# Editing a minibinder against a YezG family immunity protein

The binder covers two adjoining surfaces of a YezG family immunity protein from Gimesia: a β-sheet with an exposed edge strand, and a helix near the C-terminus. All structures and binding effects described here come from computation rather than measurement.

Target sequence: MIEGIEQFYQEVADSIQDAIPEEWVTARMEGVFYRDSILYLGEYTRKADGVARSFTTNEQGRSAFKGIRELFGNAEQSLWGRAIFELNAEGKFDMKLDYDDCDEDGYAIYDEERESKEIEERHRRLTR

Starting binder: MSKKEEIAELVKEFVEESESKNRETFRKIFKNLKKLSEEFGDEFFESLEDAEEYFGSMVIVPL

Predicted structure:
Amino acid sequence: MIEGIEQFYQEVADSIQDAIPEEWVTARMEGVFYRDSILYLGEYTRKADGVARSFTTNEQGRSAFKGIRELFGNAEQSLWGRAIFELNAEGKFDMKLDYDDCDEDGYAIYDEERESKEIEERHRRLTR
Amino acid sequence: MSKKEEIAELVKEFVEESESKNRETFRKIFKNLKKLSEEFGDEFFESLEDAEEYFGSMVIVPL
């Protein structure tokens, strides 16, 4: 149990709702923490037809997402380099943490094969 | 100009723009996207609009 994390979860959730420009059913925000940069990706399913679309994360969501990782580092001493915050329109959320392919400080290691597979999977979701 | 050529040009613009952010991982990400778009063309992105939405939604923040 990490003190203060619920506030950050709420801030990420609020940011997603604010950033999506139309009615939606599900949304996700992914963060990948490389040693030199952080990659943020947003996507949602449109309520009207269930079509997947991307959205540009806003500064509040990015700051809160980063804050969650900082709390893990302070509390757990082990750190994930990748995570996906999932949200539905009813306000229920879950955060999927990924400790794989990270260096000893928890930063994601760029591996072209893994990165290509993830790009292809995201693309497949966005073109259905 | 074909859709594949238009998408490749869009990705090239993102790669060139990423130099102002000057991060090795950033450049690797966009170079990999360029490679995929060239290999799969219309099978990877159905339209330029899809590609623009995909790339425009990525936010990379320097550490």

The 63-residue binder pairs its C-terminal strand with the target's Ile38 and Tyr40. Its second helix runs from the target's Asp36 past Tyr110 to Ile119, and its third meets the target's Ser54 and Arg122. Each step edits the template, meaning the best binder so far.

## 1. T25N, E53N and L63K

This variant looks like a worse predicted binder than the template. The binder's Thr25 and Leu63 had hydrogen-bonded to the target's Asp36, and its Glu53 had formed a salt bridge with the target's Arg53. No reliable pose emerges, so the loss cannot be traced to one edit.

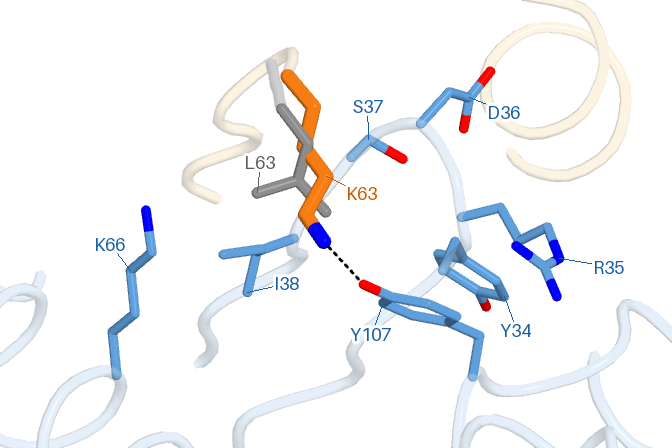
L63K near the target's Asp36 and Tyr107, with the old side chain gray, the new one orange and target residues blue. Dashes in these pictures mark polar contacts in a single prediction; the text goes by what most predictions agree on, which may be fewer bonds.

## 2. I29Y and N32A

The computed outcome for target engagement is a loss. In the binder's second helix, Tyr29 lies against the target's Leu39 and Ile119, whereas isoleucine met Tyr34 and Tyr110. Ala32 cannot make asparagine's hydrogen bond to the target's Ser116. Either change could be responsible.

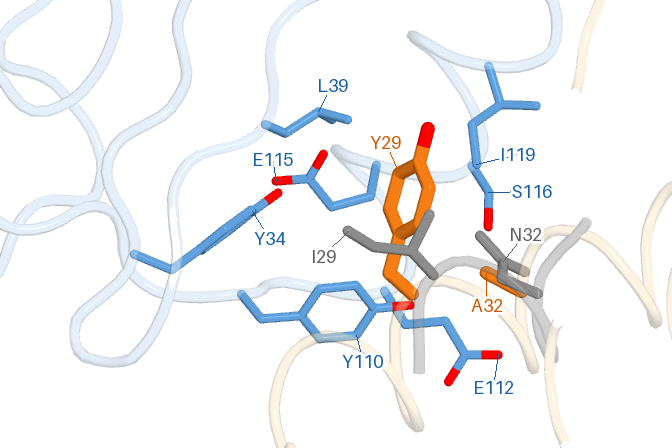
I29Y and N32A among the target's Leu39, Tyr110, Ser116 and Ile119.

## 3. V11L, R23T and L63Q

Following these edits, the complex shows improved predicted binding, and the variant becomes the template. The binder's terminal Gln63 keeps leucine's contacts and adds a hydrogen bond to the backbone of the target's Tyr34. The binder's Thr23 rests on the target's Asp36, which arginine only grazed, while position 11 stays off the interface. Both new contacts could help.

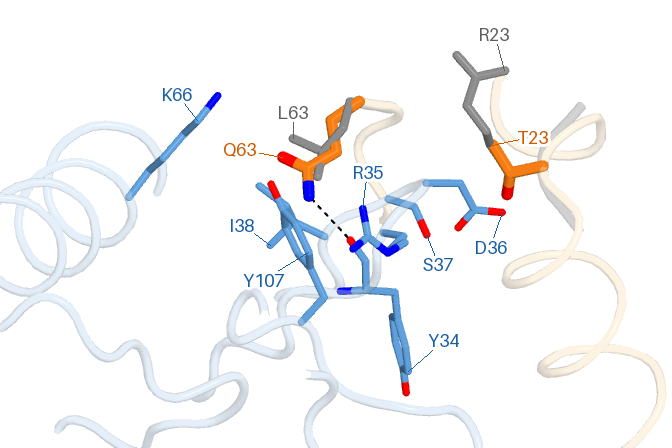
L63Q and R23T around the target's Tyr34, Asp36 and Ser37.

## 4. F26G

The F26G variant probably binds more strongly, according to the model, and is carried forward. The binder's Phe26 had no stable target contact, and glycine only brushes the target's Ser37. Nearby, the binder's Ile29 settles against the target's Tyr34 and Tyr110, although its Leu33 and Tyr54 lose contacts. Removing the ring may let the second helix seat differently.

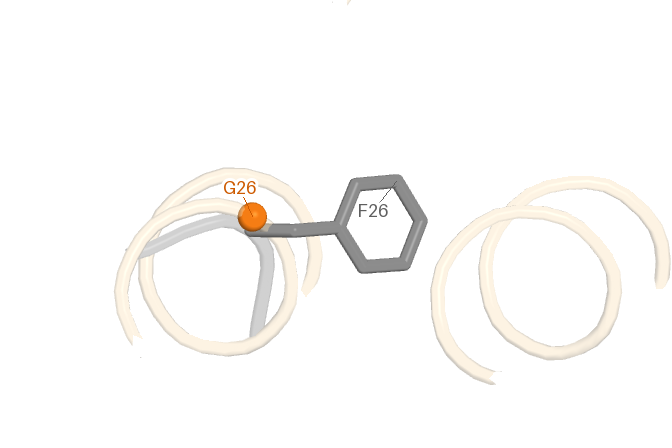
F26G, with no target residue close enough to draw.

## 5. I29R

Compared with the template, I29R produces looser predicted binding. The binder's Arg29 reaches the target's Leu39 and Ile119 and forms a salt bridge with Glu115, but leaves Tyr34 and Tyr110. The binder's Met58 also loses the target's Leu39. The ion pair apparently does not repay placing a charge in this largely hydrophobic patch.

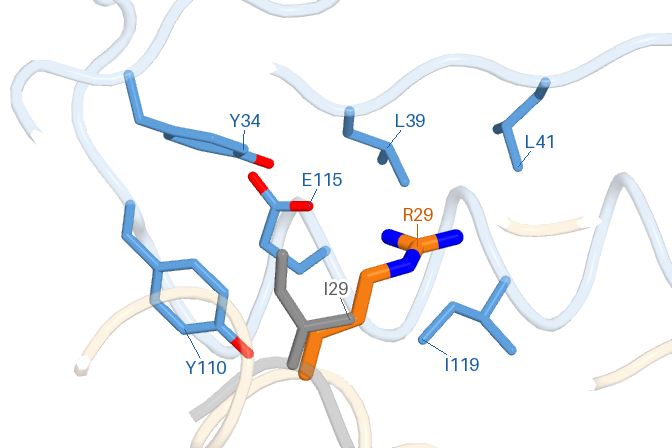
I29R beside the target's Tyr34, Tyr110, Glu115 and Ile119.

## 6. L36H and S57Y

Against the target, this variant shows a loss in predicted affinity. The binder's His36 keeps leucine's contacts with the target's Ser116 and Ile119 and adds a hydrogen bond to Glu120. In the third helix, Tyr57 spreads across the target's Leu41, Gly42, Ser54 and Leu126 but gives up serine's hydrogen bond to Arg122. The ring may be too bulky here, though it is not tested alone.

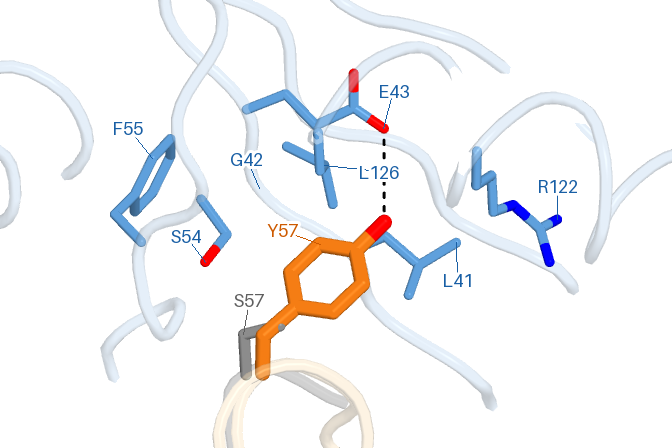
S57Y among the target's Leu41, Ser54, Arg122 and Leu126.

## 7. L36F, Y54M and S57T

This variant looks neither better nor worse as a predicted binder, so the template stays. The binder's Phe36 extends leucine's contacts to the target's Glu120. Its Met54 trades the target's Leu126 for Ile119 and His123 while staying beside Arg122. Its Thr57 retains a hydroxyl that bonds to the target's Arg122 and now Ser54, which may make it a tolerable substitute.

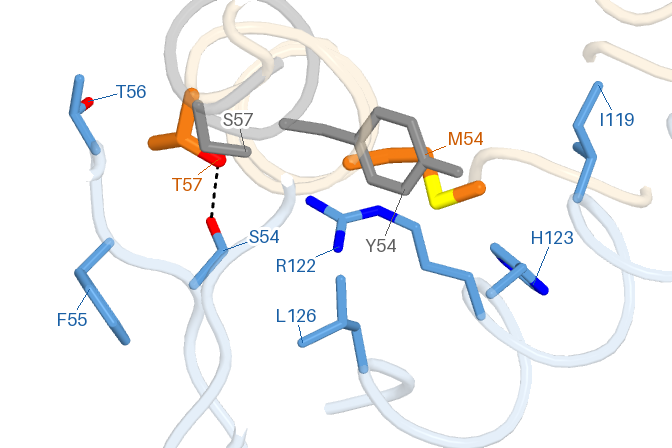
S57T and Y54M near the target's Ser54, Arg122 and His123.

## 8. V61L

The modelled outcome of V61L is no change in engagement, and the edit is not kept. The binder's strand retains its backbone pairing with the target's Ile38. Leu61 loses valine's contact with the target's Tyr40, but the binder's Val59 picks it up, perhaps compensating.

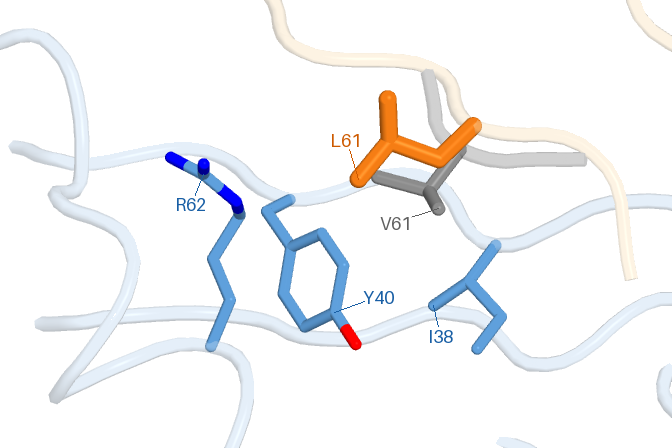
V61L beside the target's Ile38, Tyr40 and Arg62.

## 9. L33I, F40Y, S57A and P62D

Following these edits, predicted binding is severely impaired. In the template, the binder's Leu33 grazes the target's Ile119, Phe40 rests on Glu120, and Ser57 bonds to Arg122. Alanine removes that hydroxyl, while P62D puts an acid near the target's Asp36. Both are plausible costs, but without a dependable pose the cause stays open.

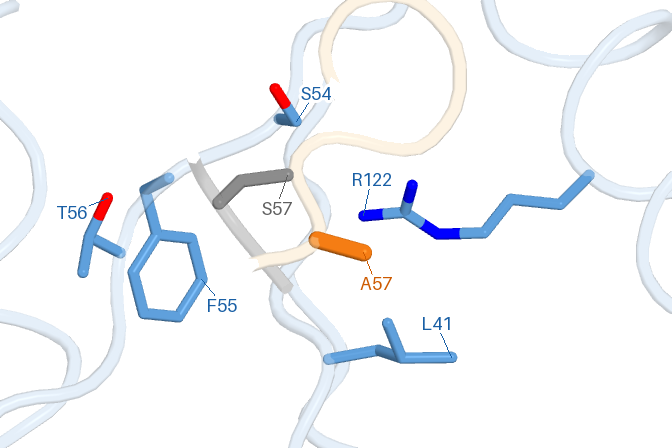
S57A near the target's Ser54 and Arg122, with the variant laid onto the template's pose.

## 10. E43D

The E43D variant is expected to bind about as strongly, leaving the template unchanged. The binder's loop residue Glu43 only skims the target's His123, and the shorter aspartate makes no lasting contact, so there seems little to lose.

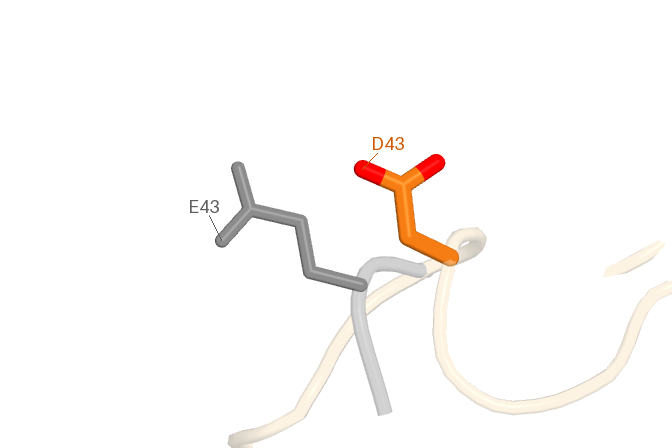
E43D, with no target residue near enough to draw.

## 11. V59L and V61A

These edits produce looser modelled binding than the template. Both binder strand positions keep their backbone hydrogen bonds, and Leu59 still meets the target's Arg62. Ala61 loses the target's Tyr40, and unlike in step 8, position 59 does not take over. The uncovered ring, or alanine's weaker preference for strands, may explain the loss.

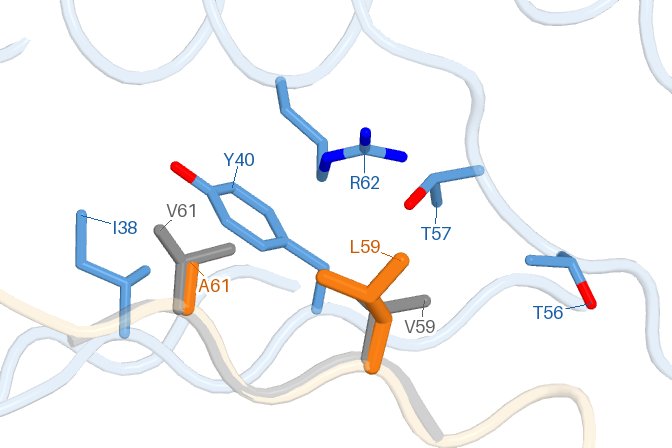
V59L and V61A along the target's Ile38, Tyr40 and Arg62.

## 12. L36V and G56S

This variant shows a gain in predicted affinity and becomes the template. The binder's Val36 holds the target's Ser116 and Ile119 with less bulk, while Ser56 loses glycine's backbone hydrogen bond to the target's Thr56. Elsewhere, the binder's Ile29, Leu33 and Phe40 gain contacts with the target's Leu39, Ile119 and His123, respectively. The second helix may sit closer, though neither edit can be credited alone.

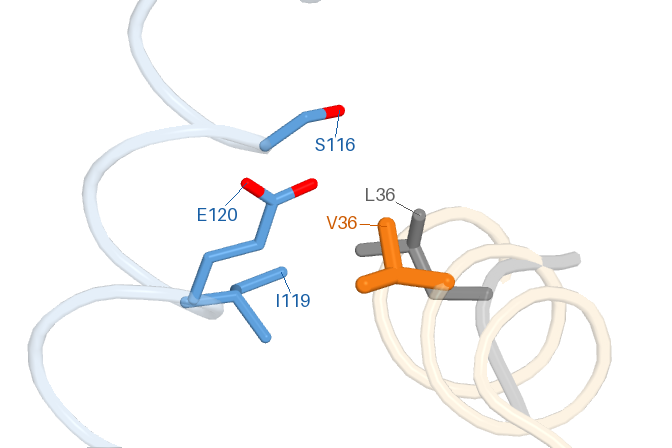
L36V against the target's Ser116, Ile119 and Glu120.

## 13. E43Q, S57A and Q63K

This variant looks like a weaker binder in the predictions. The binder's Lys63 bonds to the target's Tyr107 but drops glutamine's bond to the Tyr34 backbone. Its Ala57 only skims the target's Ser54 and Phe55, where serine sat snugly, and its Gln43 makes no stable contact. Lys63 and Ala57 have each appeared in an earlier loss, always with other edits.

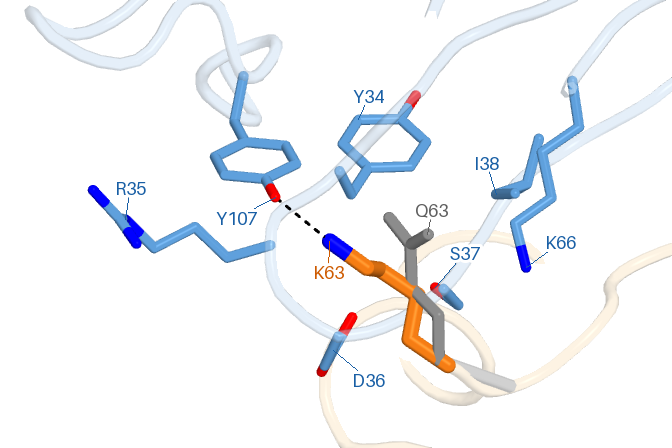
Q63K near the target's Tyr34, Asp36 and Tyr107.

## 14. S20A, E24K, I29Y and M58I

The computed outcome is improved engagement, and all four edits are kept. The binder's Tyr29 leaves the target's Tyr34 but spans Leu39, Tyr110 and Ile119, and its Asn32 gains a hydrogen bond to Tyr110. In step 2, on an earlier template and paired with Ala32, this tyrosine missed Tyr110, so context seems to matter.

The binder's Lys24 keeps the backbone bond to the target's Asp36 and may suit that acid better than glutamate. Its Ile58 rests on the target's Leu41 as methionine did, and position 20 stays off the interface.

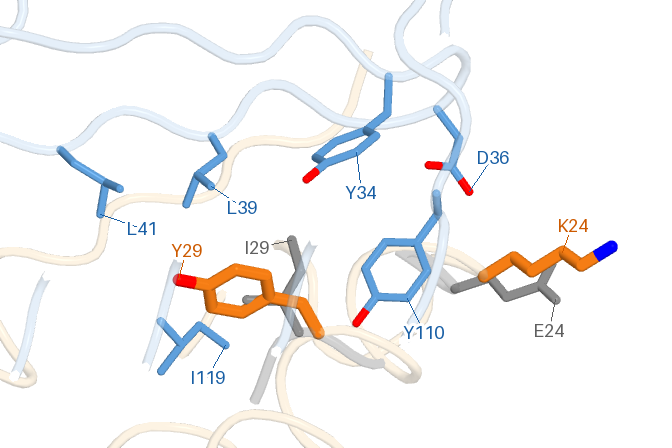
I29Y and E24K near the target's Asp36, Leu39, Tyr110 and Ile119.

## 15. N32A, F45Y and Y54I

Following these edits, predicted binding is essentially unchanged, and the template stays. The binder's Ala32 loses hydrogen bonds to the target's Tyr110 and Ser116, and its Tyr29 slips off Tyr110. However, its Tyr45 bonds to the target's His123, where phenylalanine had no stable contact, and its Ile54 adds His123 while keeping Leu126. Gains and losses may cancel.

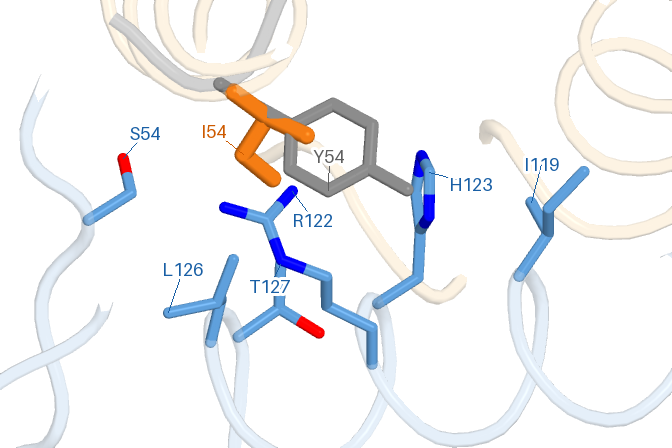
Y54I beside the target's Arg122, His123 and Leu126.

## 16. G41V and D50E

This variant is predicted to bind less strongly and is set aside. The binder's Asp50 formed a salt bridge with the target's Arg53, which glutamate fails to keep despite its equal charge. Binder position 41 has no stable target contact either way, but valine may strain the loop, and the neighbouring Phe40 loses the target's His123.

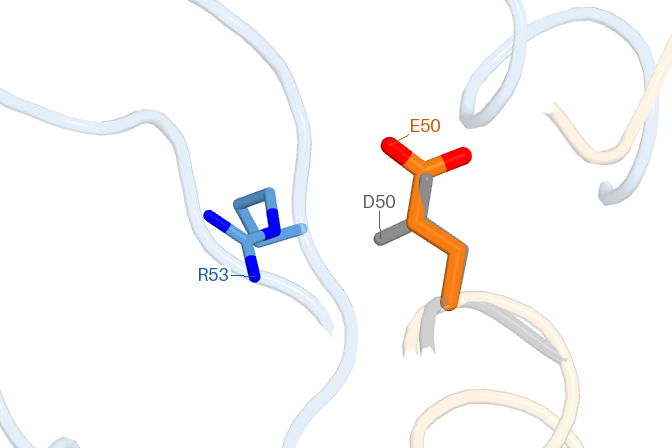
D50E and the target's Arg53.

## The best design

The template from step 14 is the best overall, with a confidently modelled interface and far better predicted binding than the start. It carries V11L, S20A, R23T, E24K, F26G, I29Y, L36V, G56S, M58I and L63Q.

Final binder: MSKKEEIAELLKEFVEESEAKNTKTGRKYFKNLKKVSEEFGDEFFESLEDAEEYFSSIVIVPQ

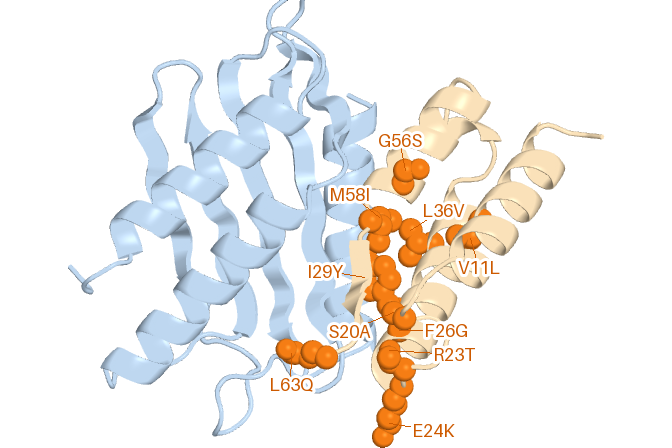
The final complex, with the target pale blue, the binder pale orange and side chains that differ from the start as orange spheres.

## What the target wants

Along the target's sheet, the predictions favor backbone pairing from binder positions 59 and 61 to Tyr40 and Ile38, with a valine or similar side chain covering Tyr40. Hydrophobic residues at 58 and 60 meet the target's Leu41 and Leu39. Around the target's Tyr34 and Asp36, they favor the binder's Thr25 and Gln63, with glycine preferred over phenylalanine at 26.

Toward the target's helix, they favor an uncharged, largely hydrophobic residue at binder position 29 that reaches Tyr110, supported by Asn32 and a compact Val36. Aromatics at 40, 44 and 54 cover the target's His123 and Leu126. A small hydroxyl residue at 57 suits the target's Arg122, and the binder's Asp50 and Glu53 pair with its Arg53.

The clearest thing to avoid is arginine at binder position 29. Alanine or tyrosine at 57, alanine at 61, lysine at 63 and edits that break the bridges to the target's Arg53 are also suspect, though each was tried only alongside other changes.